Designing a minibinder against an archaeal PhoU domain-containing protein

This site asks a binder to cover oily patches on several helices while accommodating the histidines and charged side chains scattered among them. The starting binder has 91 residues in three helices and meets the target mainly through helices 1 and 3. All structures and outcomes here are computed, so real binding may differ.

Target: MRGMIEDALRSFAEDDLSYIEDIADRDDEVDAIWDSVFRESITYMMEDAKKITPFTHYLMVSRHLERCGDHACKIAEKVHYKVTGEHIEIK

Starting binder: HPSEEEVEKIFEQIIKLFEKAVKTAEIILKLTEKLEAKGDKITKKDVKRLIRELRRLLRYLKMILIYAKIIDDKLVIIMTKELIKRVEELL

The two are predicted to dock like this:
């Protein structure tokens, strides 16, 4: 689960799609983990409202990181077009 | 077992660290957007800056996790572990 950004950038630099074959799968796995944490967090905040503040910070960081993953996927889409001449959508 | 007063002080430190984490994640997001836009013009300096900010975010998250374990804040522990995993996947 390491190096989504590096794999996308390396694939772009080397015109080699092998670095990015599983990039969408790695991104989906992270999104599923986020959903689990989000649902559990609601239970804790119902028990203690002061947890809302760190939960808000968590959501902001989590959203920024999710968008970083999206950009890595878009870099991978550009590599695919560069190598094959065909556009795909990974996310 | 920390006292109620000590728990409150540690929780305040967690909030301050999360604020730093949010700002660092915003910088990371802007850097990944810039890399996507640059394409072939991406430099080693650009990549090093992004890696440095990801490692800085990881340091803040690890500090948060330490504090969260001291006060046994189960929500912060769960949320922070998930964020650490997300950062490590991007690295």
């Amino acid at each position: 689960m390491r190096g989504m950004i590096e794999d996308a950038l390396r694939s772009f630099a080397e015109d080699d799609l092998s670095y990015i074959e599983d990039i969408a799968d790695r991104d989906d796995e992270v999104d599923a983990i986020w959903d689990s944490v989000f649902r559990e967090s609601i239970t804790y905040m119902m028990e203690d409202a002061k947890k809302i503040t760190p939960f808000t910070h968590y959501l902001m960081v989590s959203r920024h990181l999710e968008r970083c993953g999206d950009h890595a996927c878009k870099i991978a889409e550009k590599v695919h077009y560069k190598v094959t001449g065909e556009h795909i959508e990974i996310k | 077992h920390p006292s109620e007063e000590e728990v409150e002080k540690i929780f305040e430190q967690i909030i301050k660290l999360f604020e730093k984490a949010v700002k660092t994640a915003e910088i990371i997001l802007k850097l990944t957007e810039k890399l996507e836009a640059k394409g072939d013009k991406i430099t080693k300096k650009d990549v090093k800056r992004l890696i440095r900010e990801l490692r800085r975010l990881l340091r803040y998250l690890k500090m948060i996790l330490i504090y969260a374990k001291i006060i046994d804040d189960k929500l912060v522990i769960i949320m922070t572990k998930e964020l650490i995993k997300r950062v490590e996947e991007l690295l």

Replaced residues always belong to the binder, and the partners they touch belong to the target. Each variant is built on, and compared with, the best design so far.

1. Q: Binder L35 touches target L9, E36 hydrogen-bonds to H71, and D73 pairs with K51. What do L35->F, E36->K and D73->E do to predicted affinity? A: They lower it. The binder shifts, F35 moves to target I75, and K36 loses the hydrogen bond, though E73 keeps the salt bridge. Lysine may be unwelcome beside the target's positive K74 and K78.

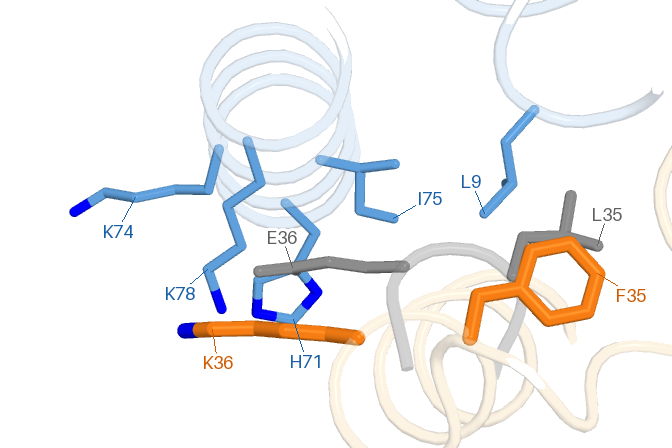
E36->K and L35->F near target L9, H71, K74, I75 and K78, with old side chains gray, new ones orange and target residues blue. The close-ups each come from a single predicted structure, whose polar contacts are dashed; the description keeps to bonds found in a majority of the models.

2. Q: Binder E26 grazes target H64, and M79 rests on P54, F55 and Y58. Do E26->K and M79->I improve binding? A: Yes, predicted binding goes up, and both carry forward. K26 remains marginal, while I79 contacts F55 and Y58. A stiffer, branched side chain may suit this aromatic patch.

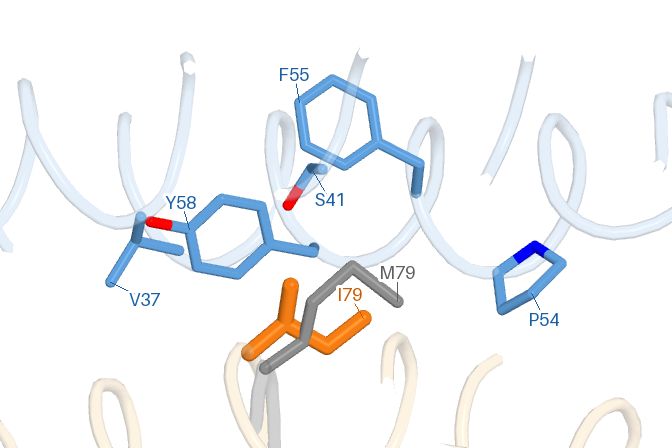
M79->I near target P54, F55 and Y58.

3. Q: Binder L29 lies against target H64, R67 and C68, E36 bonds to H71, and V47 touches L9. Is L29->E with E36->H and V47->Y an upgrade? A: No, it is a predicted sideways move. E29 bonds to H64 and pairs with R67, but binder E33 loses its own R67 salt bridge, perhaps cancelling the gain. H36 keeps the H71 bond, and Y47 stays on L9.

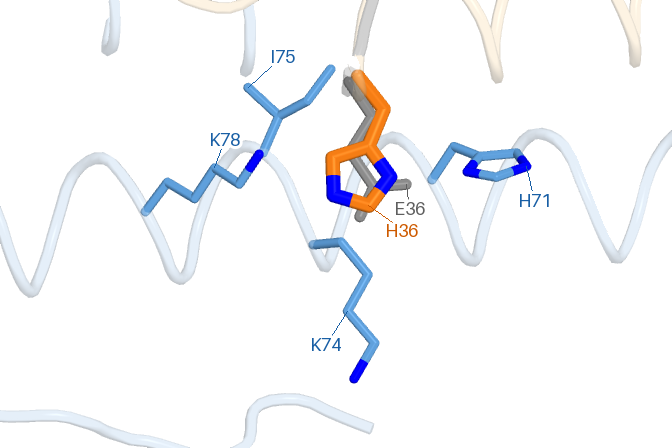
E36->H near target H71, K74, I75 and K78.

4. Q: Binder I28 brushes target C68, L29 touches H64, R67 and C68, and E36 bonds to H71. After I28->V, L29->M and E36->T, does the binder attach better? A: No, it is predicted to attach about as before. V28 stays peripheral, M29 retains H64 and R67, and T36 bonds to H71's backbone, possibly an adequate substitute.

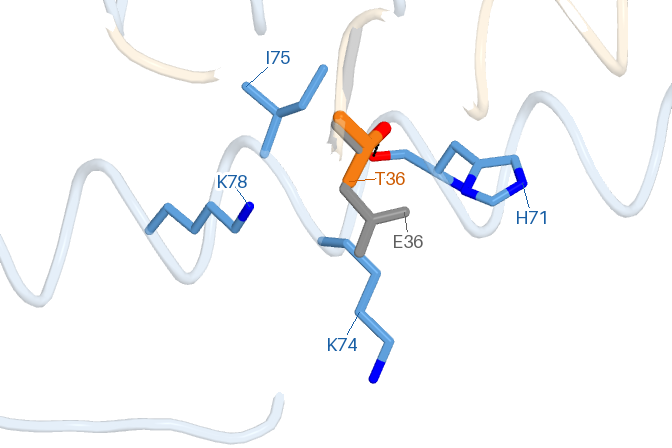
E36->T near target H71, K74, I75 and K78.

5. Q: Binder L35 touches target L9, L54 grazes I5, and R86 lies on V30 and L65 while bonding to S62. Do L35->I, L54->Y and R86->E gain or lose affinity? A: They lose predicted affinity. I35 moves to target I75 and Y54 contacts I5. E86 keeps one S62 bond but leaves V30 and L65, so arginine's reach may matter.

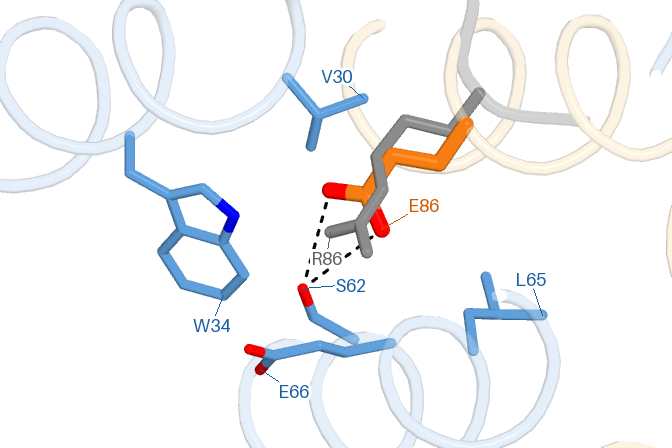
R86->E near target V30, S62 and L65.

6. Q: Binder D73 pairs with target K51, V76 rests on P54, and K85 skims I33. What do D73->E, V76->R and K85->M do to affinity? A: The prediction is a drop. M85 settles on I33, but the K51 salt bridge disappears, R76 turns to Y44, and binder I15 leaves T53 and P54. Bulky, charged arginine probably fits poorly where valine met proline.

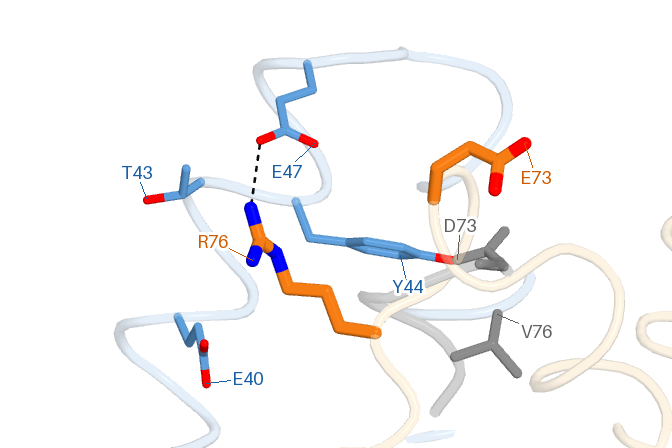
V76->R and D73->E near target E40, T43, Y44 and E47, with the old binder laid onto the new pose.

7. Q: Binder T32 touches target C68 and H71, E82 touches V37 and bonds to Y58, and E89 bonds to M4's backbone near the target's acidic E29. Do T32->S, E82->H and E89->N strengthen binding? A: Yes, predicted binding rises, and all three are kept. S32 retains its partners. H82 keeps the Y58 bond and adds I33, W34 and a bond to V30's backbone. N89 removes the like-charge pairing and bonds to R26's backbone, while binder R86 gains a salt bridge with target D31. Better filling and less repulsion could both contribute.

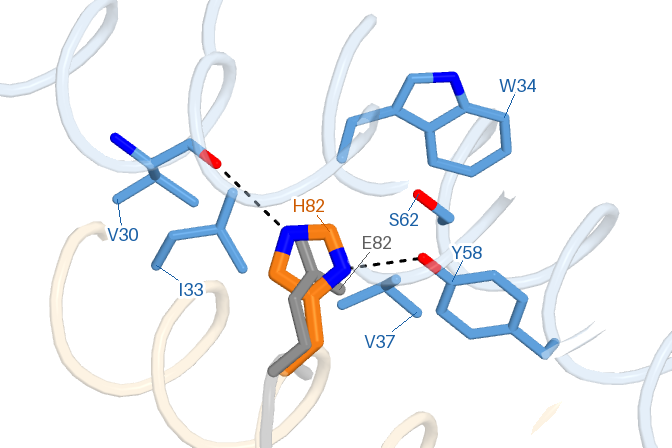
E82->H near target V30, I33, W34, V37 and Y58.

8. Q: Binder E19 skims target H57, and K26 lies against H64. Is E19->Q with K26->E an upgrade? A: No, predicted binding is about level, and the contacts stay the same. Since restoring E26 appears to cost little, M79->I is the likelier source of variant 2's gain.

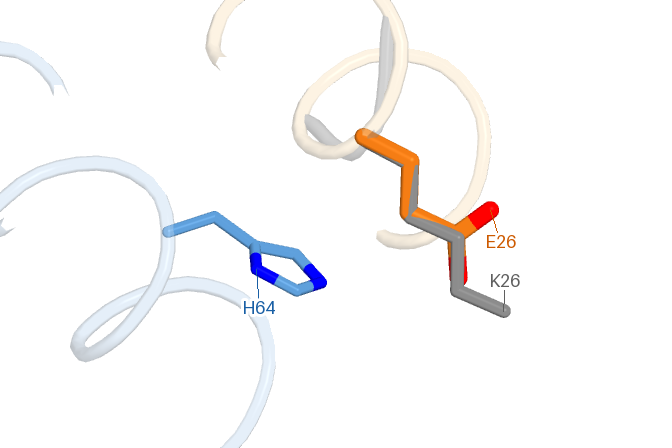
K26->E beside target H64.

9. Q: Binder L29 touches target H64 and R67, E33 touches H71, and H82 nestles among I33, W34, V37 and Y58. Does the binder attach better after L29->I, E33->D and H82->I? A: No, it is predicted to attach far less well. I29 keeps its partners, and D33 gains bonds to R67 and H71. I82, however, loses W34, Y58 and both hydrogen bonds, suggesting that this pocket needs polar atoms as well as bulk.

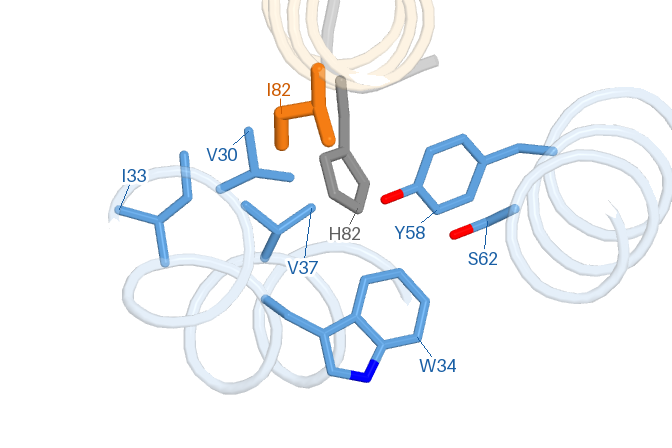
H82->I near target V30, I33, W34, V37 and Y58.

10. Q: Binder F11 rests on target P54, and L29 on H64 and R67. Do F11->Y and L29->A gain or lose affinity? A: Neither; predicted affinity is conserved. Y11 adds a bond to K50's backbone, and A29 touches only H64. The effects may offset, or leucine's bulk may be dispensable.

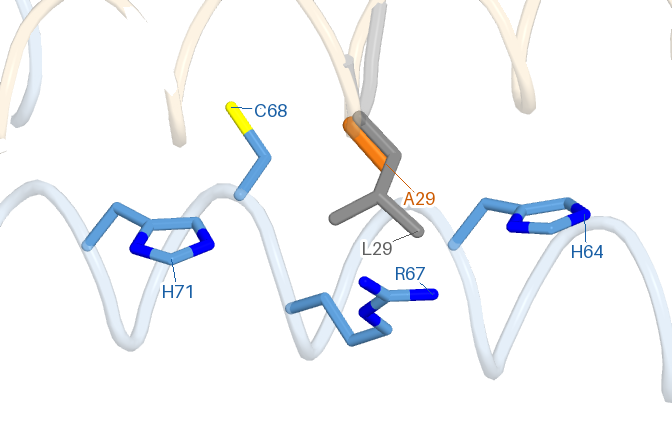
L29->A near target H64, R67, C68 and H71.

11. Q: Binder L29 touches target H64 and R67, E33 touches H71, and I51 has no lasting partner. What do L29->V, E33->Q and I51->L do to affinity? A: Nothing meaningful is predicted. V29 and Q33 keep the same partners, and L51 just grazes I5. These positions seem to accept modest changes.

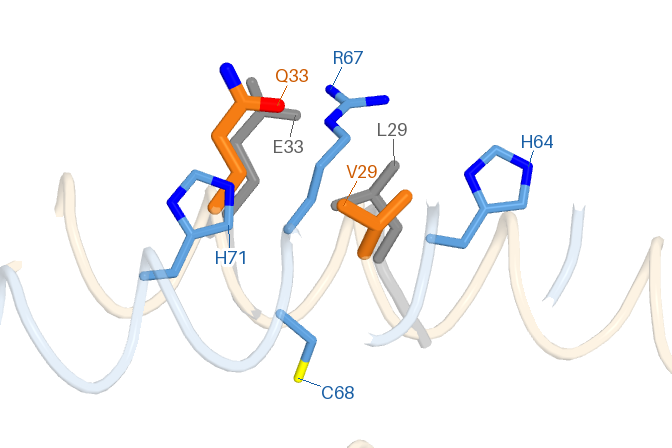
L29->V and E33->Q near target H64, R67, C68 and H71.

12. Q: Binder I15 touches target T53 and P54, L29 touches H64 and R67, and V47 touches L9. Do I15->Y, L29->E and V47->Y improve binding? A: Yes, predicted binding goes up, and all three carry forward. Y15 keeps T53, E29 bonds to H64 and pairs with R67, and Y47 spans I5, E6 and L9. Charge pairing and broader coverage may help, but the last two replacements also appeared in the neutral variant 3, so the credit is uncertain.

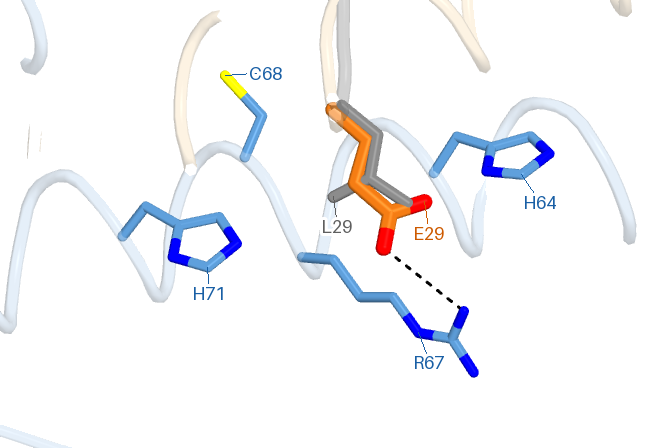
L29->E near target H64, R67, C68 and H71.

13. Q: Binder I28 touches target L65 and C68, while R86 lies on V30, pairs with D31 and bonds to S62. Is I28->V with R86->G an upgrade? A: No, it is a predicted downgrade. V28 keeps only C68, and G86 loses all three of arginine's interactions. Variant 4 tolerated V28, so suspicion falls on glycine, which also tends to destabilize helices.

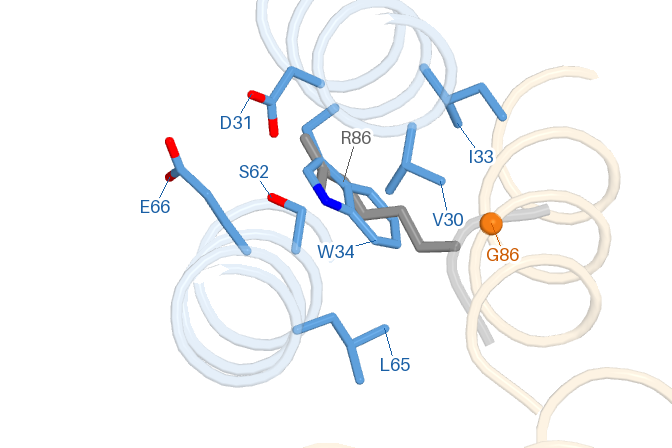
R86->G near target V30, D31, W34 and S62.

14. Q: Binder N89 touches target M4 and V30, and L90 sits against M4, L65 and C68. After N89->Y and L90->S, does the binder attach better? A: No, the prediction is weaker attachment. Y89 bonds to target E29, and both positions retain a backbone bond, but S90 loses leucine's packing. Small, polar serine probably leaves this oily patch uncovered.

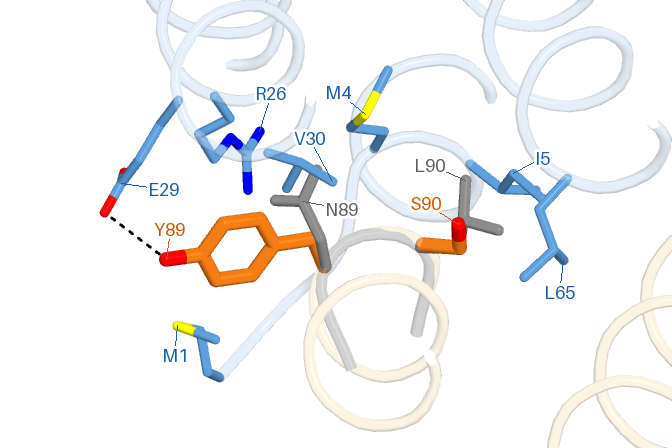
N89->Y and L90->S near target M4, I5, E29, V30 and L65.

15. Q: Binder I78 touches target V37 and E40, I79 rests on P54, F55 and Y58, and R86 pairs with D31. Do I78->K, I79->K and R86->E gain or lose affinity? A: They lose a great deal of predicted affinity. Both lysines pair with target E40, but E86 loses the D31 bridge and the start of helix 3 sheds contacts. The new salt bridges probably cannot repay burying charge against aromatic rings.

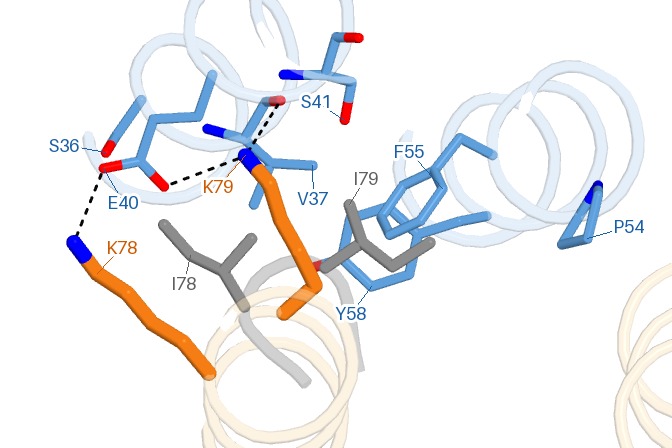
I78->K and I79->K near target V37, E40, F55 and Y58.

16. Q: Binder A25 sits against target V61 and H64, and E36 bonds to H71. What do A25->I and E36->Q do to affinity? A: Predicted affinity falls sharply. I25 reaches L65, but binder V22, I28 and L57 lose contacts, as though the larger side chain props the helices apart. Q36 also loses the H71 bond, so either replacement could be responsible.

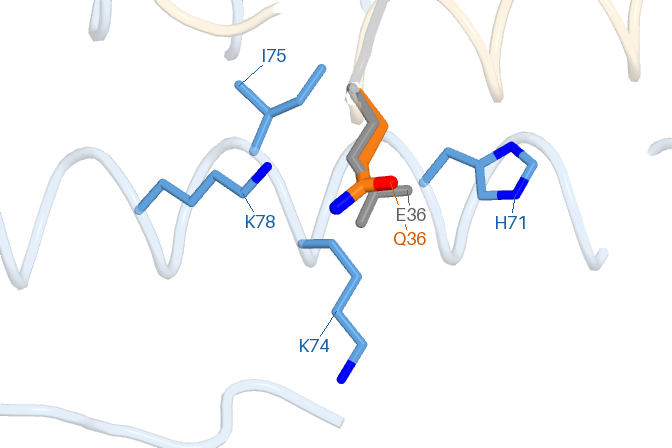
E36->Q near target H71, K74, I75 and K78.

The best design overall is variant 12, with a confidently modelled interface and far better predicted binding than the start. It carries I15->Y, E26->K, L29->E, T32->S, V47->Y, M79->I, E82->H and E89->N.

Final binder: HPSEEEVEKIFEQIYKLFEKAVKTAKIIEKLSEKLEAKGDKITKKDYKRLIRELRRLLRYLKMILIYAKIIDDKLVIIITKHLIKRVENLL

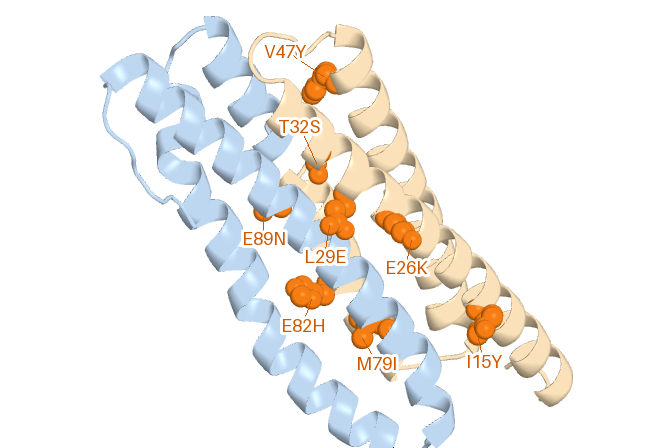
The final complex, with the target pale blue, the binder pale orange and side chains that differ from the start as orange spheres.

What does this target want? Because replacements came in groups, each preference is an inference. On binder helix 3, the predictions favor oily V76 and I79 against target P54, F55 and Y58, and L90 against M4, L65 and C68. Between these they favor H82, whose ring both packs and hydrogen-bonds, and R86, which reaches target S62 and D31. Neutral N89 suits the acidic surroundings, and D73 pairs with target K51.

On binder helix 1, the predictions favor a small residue at 25 and a side chain at 36 that hydrogen-bonds to target H71. Positions 26 and 29 are permissive, although glutamate at 29 complements target R67. On helix 2, Y47 covers target I5 and L9. They disfavor positive charge at binder 76, 78 and 79, a purely oily residue at 82, glutamate or glycine at 86, and serine at 90.